# Substitutions in a nanobody against a Methanothrix protein

The surface this nanobody covers is a helical face, with an adjoining loop and strand, on a pyridoxamine 5'-phosphate oxidase N-terminal domain-containing protein from unclassified Methanothrix. Structures and binding changes alike come from a computer model, not from measurement.

Target: MTDDGKMYQFLNKEYISLETYKRSGKGVATPVWFVIDGDRIFIRSYANSGKVKRMRNNPNVRVAPSDALGRPHGLPIKGKAIRVDGDDEIHVSQLLYRKYGLMKMSFDLWGAIKQLDWAVFAIEI

Starting nanobody: DVQLQASGGGSVQAGGSLRLSCVASQNIFAFSVQGWYRQVPGSQRERVALIFFDFTLYAGSVEGRFTISRDNAKNSIYLQMNNLKPEDSAVYYCRAQAFKAYWGQGTQVTVSS

A model of the two together, with the target as the first chain:
Amino acid sequence: MTDDGKMYQFLNKEYISLETYKRSGKGVATPVWFVIDGDRIFIRSYANSGKVKRMRNNPNVRVAPSDALGRPHGLPIKGKAIRVDGDDEIHVSQLLYRKYGLMKMSFDLWGAIKQLDWAVFAIEI
Amino acid sequence: DVQLQASGGGSVQAGGSLRLSCVASQNIFAFSVQGWYRQVPGSQRERVALIFFDFTLYAGSVEGRFTISRDNAKNSIYLQMNNLKPEDSAVYYCRAQAFKAYWGQGTQVTVSS
Repeated sequence: MTDDGKMYQFLNKEYISLETYKRSGKGVATPVWFVIDGDRIFIRSYANSGKVKRMRNNPNVRVAPSDALGRPHGLPIKGKAIRVDGDDEIHVSQLLYRKYGLMKMSFDLWGAIKQLDWAVFAIEI
Repeated sequence: DVQLQASGGGSVQAGGSLRLSCVASQNIFAFSVQGWYRQVPGSQRERVALIFFDFTLYAGSVEGRFTISRDNAKNSIYLQMNNLKPEDSAVYYCRAQAFKAYWGQGTQVTVSS
């Protein structure tokens, strides 16, 4: 599958199934929000979540389009997760607001009230 | 990296006013939630005021007395504090969050009776 072919299955999709790996090698897949910018996929998660801890230990992941329940709707693709901080955060936030609208606003407000942190990763496939 | 610098604290008599400022080293205030929080020793940091897009939210204890504002061109947010009371004494922290929360170093506000 070419790099362009790998991205086509994610176009116009609401969710992505993100599979991350425990130290044992066991995979854990969860649905996450995502946006595409050029040849990169960006995802966000609570900073203290298990998937963030797993990606920090093992950046190898598998991704597929999914529904909100995490049921995959395509062939899983191998990817590598890279933490995004600073300069790119505002751009990714803008893209997520365009895609998810009031839902993003609601989670961001809740996060500020509860003083929660979010993490952003770029997935290179 | 994003850095927030808070200023404008000081000592005032009850009934007085202060204006806090927070400047960011980068343009972090677009597409993010910003606000002011405060903390007295031995207590948890509490929300004072939030601003995001055109919306504001205040803690009940400060509503009508405090006003949060934002100037995106100056990468700054402000907290105008009027009719200050001794219970408003605390270290005030600014915060900005698109994803990772960035905190200012704090500025002390002391209100004497």

Numbering is sequential along each chain, not by an antibody scheme. Each variant is built on the running best and compared with it, and substitutions are always in the binder.

## F52W and K100H

In CDR2, Phe52 rests on target Met105 and Leu109; in CDR3, the Lys100 backbone hydrogen-bonds to target Glu89. F52W with K100H leaves predicted binding about the same. Trp52 loses Met105 while His100 adds hydrogen bonds to target Asp117 and Trp118, changes that may offset each other.

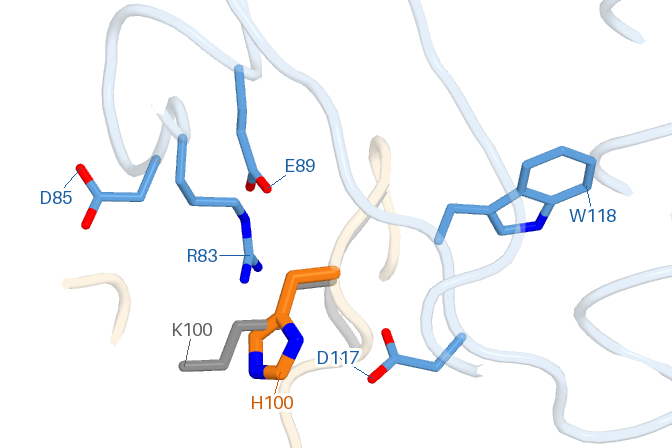
K100H near target Glu89, Asp117 and Trp118, with the old side chain gray, the new one orange and target residues blue. In every panel, a dashed line is a polar contact in that particular model; the discussion ignores those that don't recur across predictions.

## F53Y and L57M

Elsewhere in CDR2, Phe53 lies against target Tyr97 and Met105, and Leu57 against Leu109. F53Y with L57M is predicted to impair binding. Both keep their partners, but CDR3 loses backbone hydrogen bonds to target Glu89 and Asp117, suggesting an indirect cost.

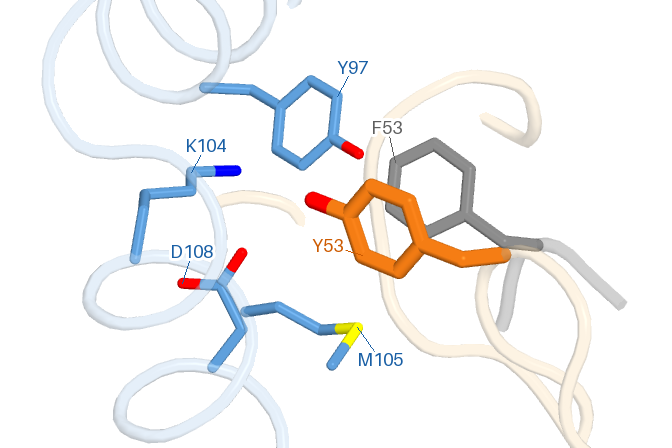
F53Y beside target Tyr97 and Met105.

## F31M, F55V and R95K

CDR1's Phe31 covers target Ser93, Gln94 and Tyr97, CDR2's Phe55 touches Met105, and CDR3's Arg95 hydrogen-bonds to the Leu116 backbone. Combining F31M, F55V and R95K is far inferior by the score. The model cannot place this binder reliably, so contacts offer no explanation.

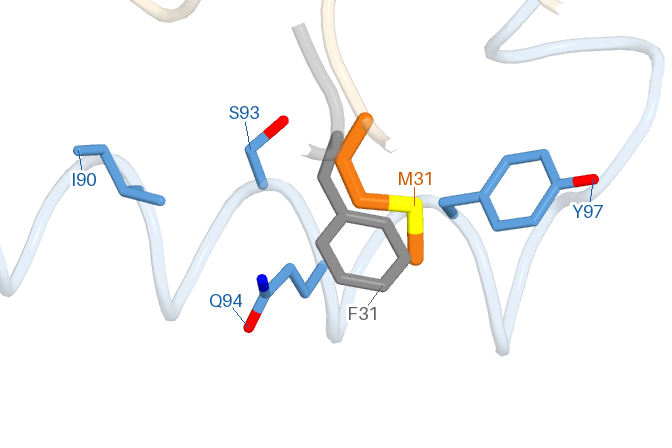
F31M with target Ser93, Gln94 and Tyr97.

## A30K and L50I

Ala30 in CDR1 grazes target Ile90, and Leu50 in CDR2 meets Ala112. A30K with L50I is predicted to improve binding and becomes the running best. Lys30 stays peripheral, while Ile50 reaches target Leu109, Ala112 and Ile113. Its branched shape may suit this hydrophobic patch, though the pair cannot be separated.

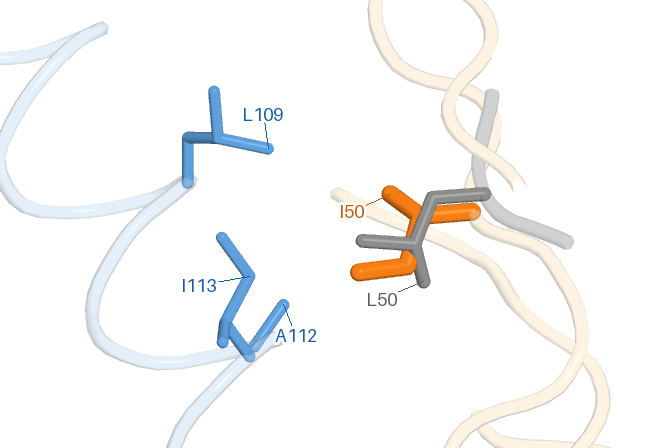
L50I among target Leu109, Ala112 and Ile113.

## F31V, V33P and K100A

Phe31 lies along the target's Ser93 helix, CDR1's Val33 meets Asp108 and Ala112, and the Lys100 backbone bonds to Glu89. By the score, F31V with V33P and K100A is inferior. Pro33 and Ala100 keep those partners, but Val31 lets go of target Ser93, possibly part of the cost.

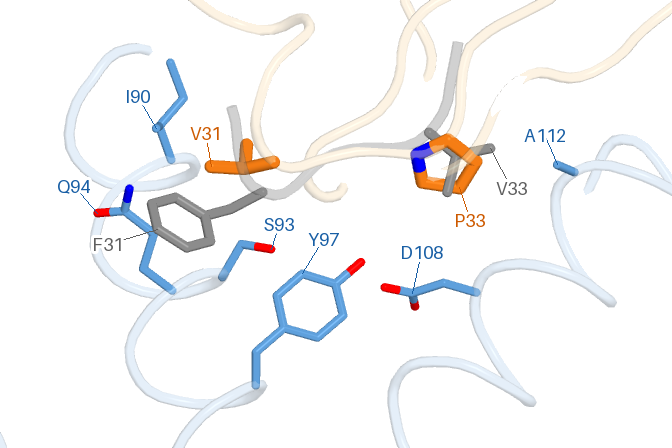
F31V and V33P with target Gln94, Tyr97, Asp108 and Ala112.

## F52L

Phe52 now contacts target Tyr97, Met105 and Asp108. F52L alone is superior by the score and is carried forward. Leu52 settles against target Met105 and Leu109, so a flexible aliphatic side chain probably fits these greasy neighbors better than a flat ring.

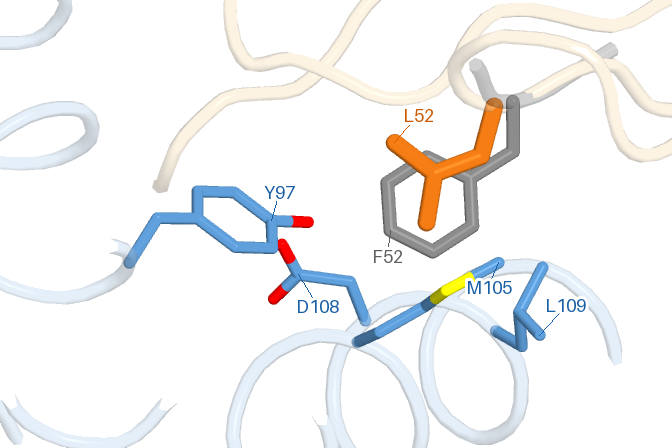
F52L near target Met105 and Leu109.

## F31D and I50L

Phe31 spans target Ser93, Gln94 and Tyr97, and Ile50 now touches just Ala112. F31D with I50L is predicted to impair binding. Leu50 adds target Leu109, but Asp31 holds only Gln94, with a hydrogen bond that may not repay the ring's lost packing in this setting.

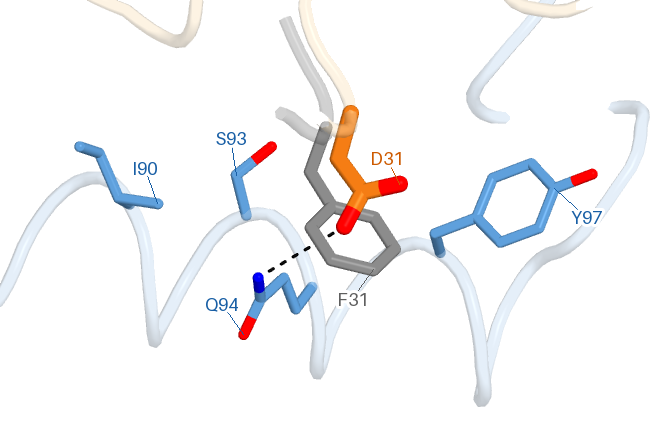
F31D beside target Gln94.

## F99V

Phe99 in CDR3 nestles among target Arg44, Glu89, Val92, Ser93, Leu96, Trp118 and Val120. F99V makes no appreciable difference to the score and is not kept. Val99 touches target Glu89, Trp118, Ala119 and Val120 and retains the backbone hydrogen bond to Trp118, which may matter more than bulk.

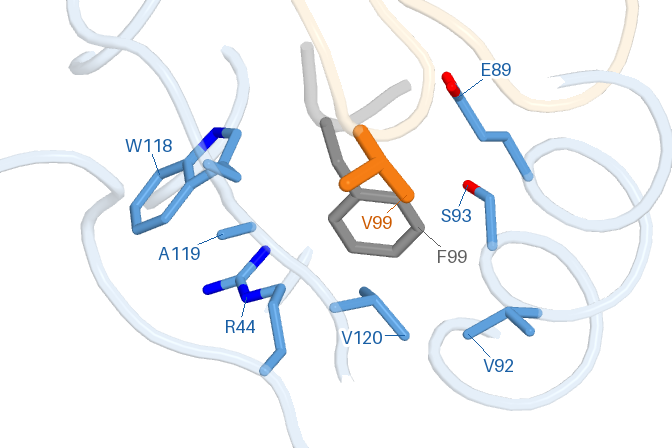
F99V with target Glu89, Trp118, Ala119 and Val120.

## L57W and Y102A

Leu57 now leans on target Ile113, and CDR3's Tyr102 hydrogen-bonds to the Gly86 backbone. The variant with L57W and Y102A is inferior by the score. Trp57 finds no new partner, Ala102 loses touch, and Lys100 drops its bond to target Glu89; a loosened CDR3 may contribute.

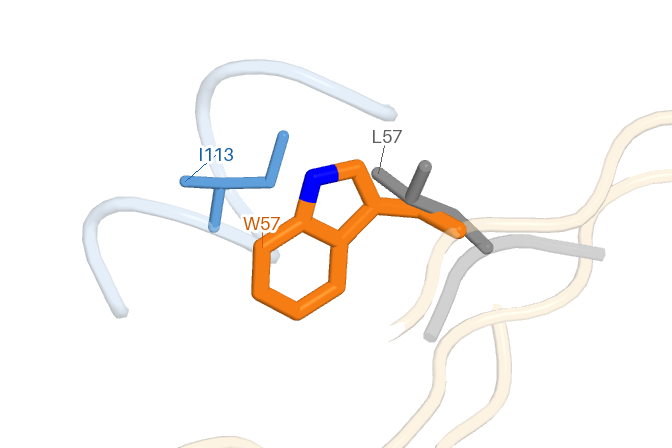
L57W next to target Ile113.

## I28L, F31W and Y102F

CDR1's Ile28 brushes target Ile90, Phe31 covers the nearby helix, and Tyr102 bonds to Gly86. With I28L, F31W and Y102F, predicted binding is essentially unchanged. Leu28 remains marginal, and Trp31's added contact with target Ile90 perhaps balances the hydrogen bond that Phe102 cannot make.

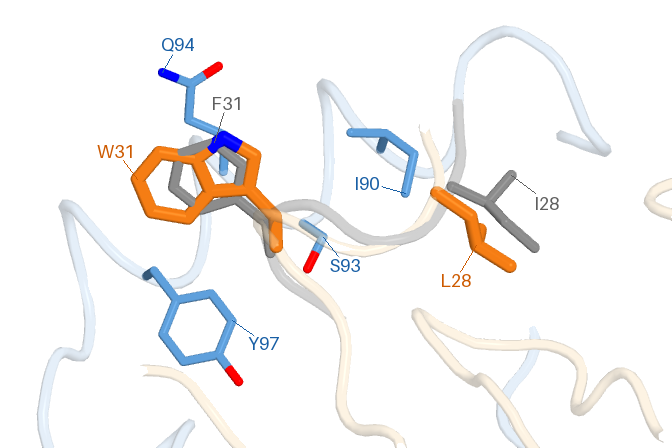
F31W and I28L with target Ile90, Ser93, Gln94 and Tyr97.

## V33S, L52P and Y102F

Val33 touches target Ala112, Leu52 meets Met105 and Leu109, and Tyr102 bonds to Gly86. V33S, L52P and Y102F together are predicted to impair binding severely. No dependable complex emerges. Proline might distort CDR2 and serine removes hydrophobic surface, but neither is tested alone.

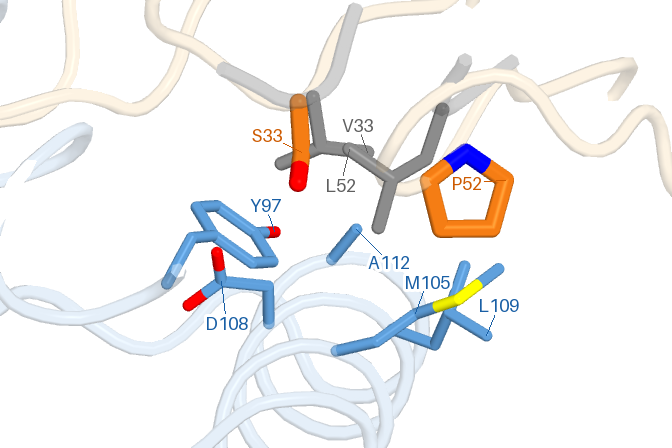
L52P and V33S, overlaid on the earlier design's pose, near target Met105, Leu109 and Ala112.

## F31M, A98P and Y102H

Phe31 lies on the Ser93 helix, CDR3's Ala98 touches target Glu89, and Tyr102 bonds to Gly86. The score rates F31M with A98P and Y102H inferior. Pro98 keeps its contact, but Met31 trades target Tyr97 for Ile90 and His102 gives up Gly86; either loss could contribute.

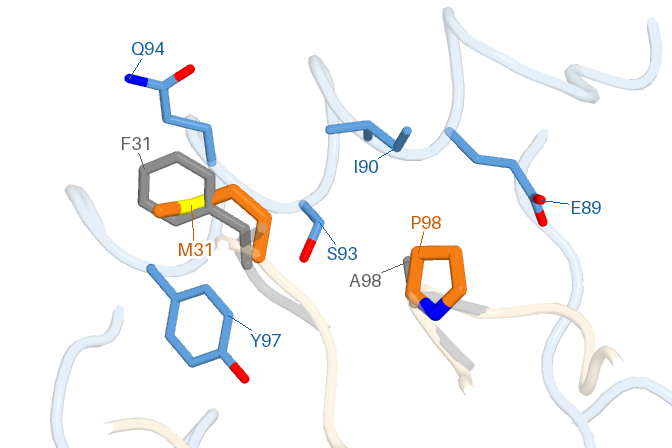
F31M and A98P with target Glu89, Ile90, Ser93 and Gln94.

## F31D, I50L and K100R

Phe31 covers target Ser93, Gln94 and Tyr97, Ile50 meets Ala112, and the Lys100 backbone bonds to Glu89. F31D, I50L and K100R prove far inferior by the score. Leu50 keeps its partner, but Asp31 scarcely reaches the helix. Arg100 forms salt bridges with target Asp85 and Glu89, yet approaches Arg83, whose positive charge may repel it.

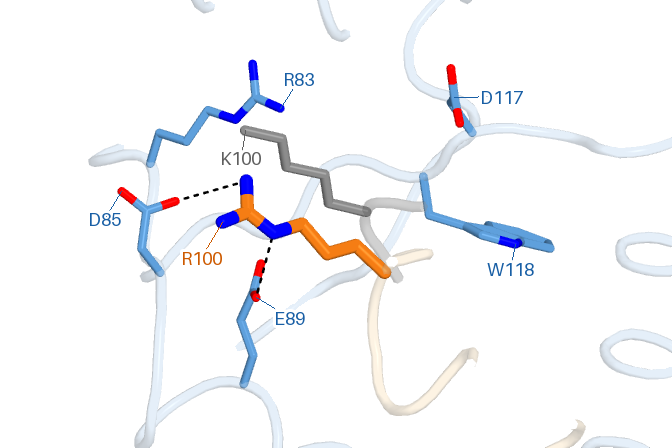
K100R among target Arg83, Asp85 and Glu89.

## L52D, F99W and K100S

Leu52 sits on target Met105 and Leu109, Phe99 lies between helix and strand, and the Lys100 backbone bonds to Glu89. L52D with F99W and K100S is predicted to impair binding greatly. Ser100 still bonds to target Glu89, but Asp52 nearly loses contact, plausibly because charge suits that greasy patch poorly. Trp99 pushes toward target Phe42 and Ile43, forfeiting the Trp118 backbone bond.

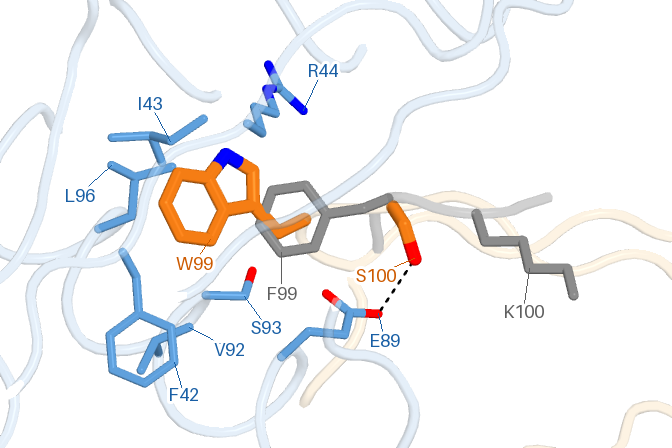
F99W and K100S with target Phe42, Ile43, Arg44 and Glu89.

## I50L and F99V

Ile50 touches target Ala112, and Phe99 reaches Val92 and Leu96 while bonding to the Trp118 backbone. I50L with F99V scores about level with the running best. Leu50 adds target Leu109, while Val99 lies along the strand without the backbone bond. Both positions seem tolerant of these hydrophobic swaps.

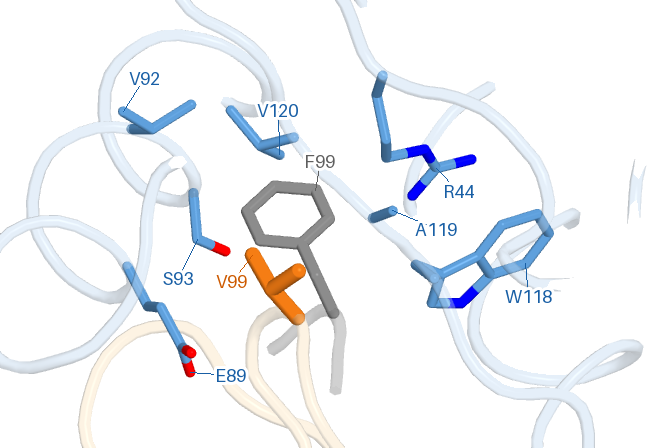
F99V near target Trp118, Ala119 and Val120.

## F31D and Q34M

Phe31 contacts target Ser93, Gln94 and Tyr97, whereas Gln34 in CDR1 has no lasting target partner. F31D with Q34M is far inferior by the score. Asp31 bonds to target Gln94 and touches Tyr97, and Met34 contacts no target residue. The binder's Tyr37, Arg45 and Arg47 lose links to target Ala112, Gln115 and Ile113, suggesting a weaker framework grip.

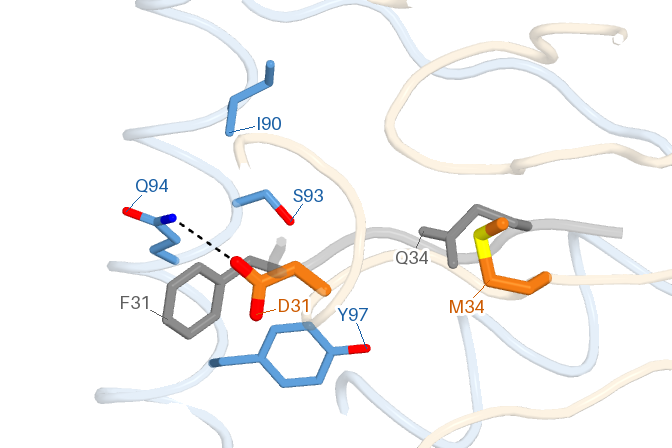
F31D and Q34M with target Gln94 and Tyr97.

## F31D, Q34M and F99V

Again Phe31 covers the Ser93 helix and Gln34 has no steady partner, while Phe99 sits between the target's helix and strand. F31D, Q34M and F99V together are predicted to improve binding, giving a new running best. Asp31 touches target Tyr97, Met34 remains out of contact, and Val99 bonds to the Trp118 backbone. The framework links survive, and binder Asn27 gains a hydrogen bond to target Asp87.

Only F99V separates this variant from the previous one, yet alone it was neutral. The smaller side chain may let the altered CDR1 settle without dislodging the framework.

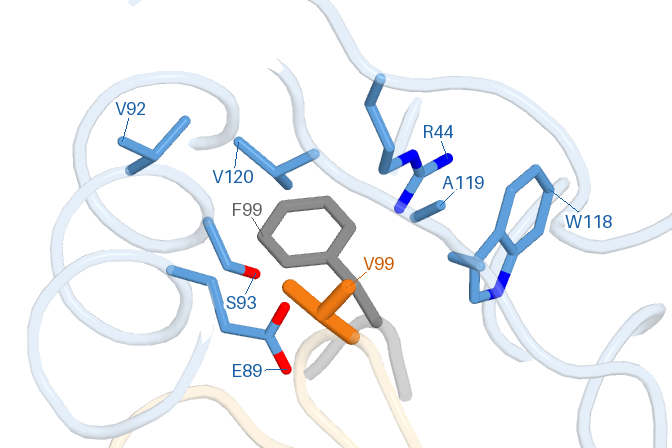
F99V against target Glu89, Trp118, Ala119 and Val120.

## D31Q, V33P and F53R

Asp31 touches target Tyr97, Val33 meets Asp108 and Ala112, and Phe53 rests on Tyr97 and Met105. D31Q with V33P and F53R is predicted to impair binding sharply. Gln31 and Pro33 keep their partners, but Asn27 loses its bond to target Asp87. Arg53 hydrogen-bonds to target Tyr97, perhaps a poor exchange for aromatic packing.

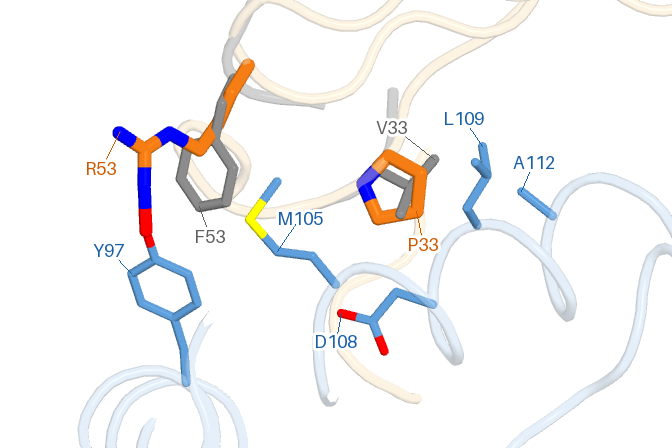
V33P and F53R with target Tyr97, Met105, Asp108 and Ala112.

## What this target wants from a binder

The best design carries A30K, F31D, Q34M, L50I, F52L and F99V. It is far superior to the start by the score, and its interface is modelled with confidence.

Final nanobody: DVQLQASGGGSVQAGGSLRLSCVASQNIFKDSVMGWYRQVPGSQRERVAIILFDFTLYAGSVEGRFTISRDNAKNSIYLQMNNLKPEDSAVYYCRAQAVKAYWGQGTQVTVSS

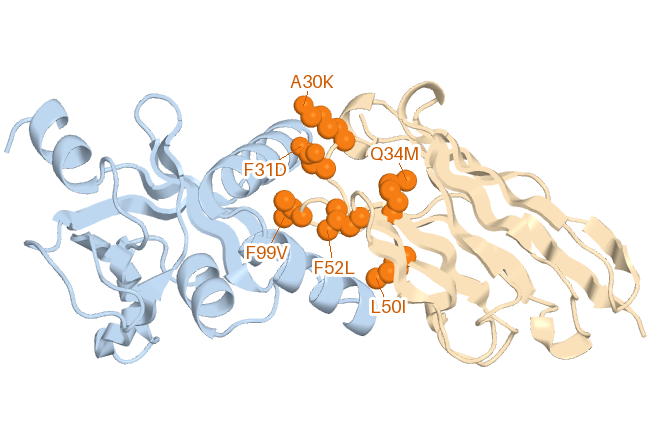
The final complex, target pale blue and binder pale orange, with side chains that differ from the start as orange spheres.

The predictions favor a hydrophobic CDR2 over target Tyr97, Met105, Leu109, Ala112 and Ile113: isoleucine or leucine at binder position 50, leucine at 52 and the original phenylalanines at 53 and 55, with Val33 alongside. They also favor keeping CDR3's hydrogen bonds to target Glu89 and Leu116 through Trp118, and the framework's hold on Ala112, Ile113 and Gln115.

Binder positions 31 and 99 are best chosen together. An aromatic residue at 31 suits Phe99, whereas Asp31 comes out ahead only with Met34 and Val99. The predictions discourage charge at 52 or 53, proline at 33, 52 or 98, tryptophan at 99 and arginine at 100, although each was tried only alongside other substitutions.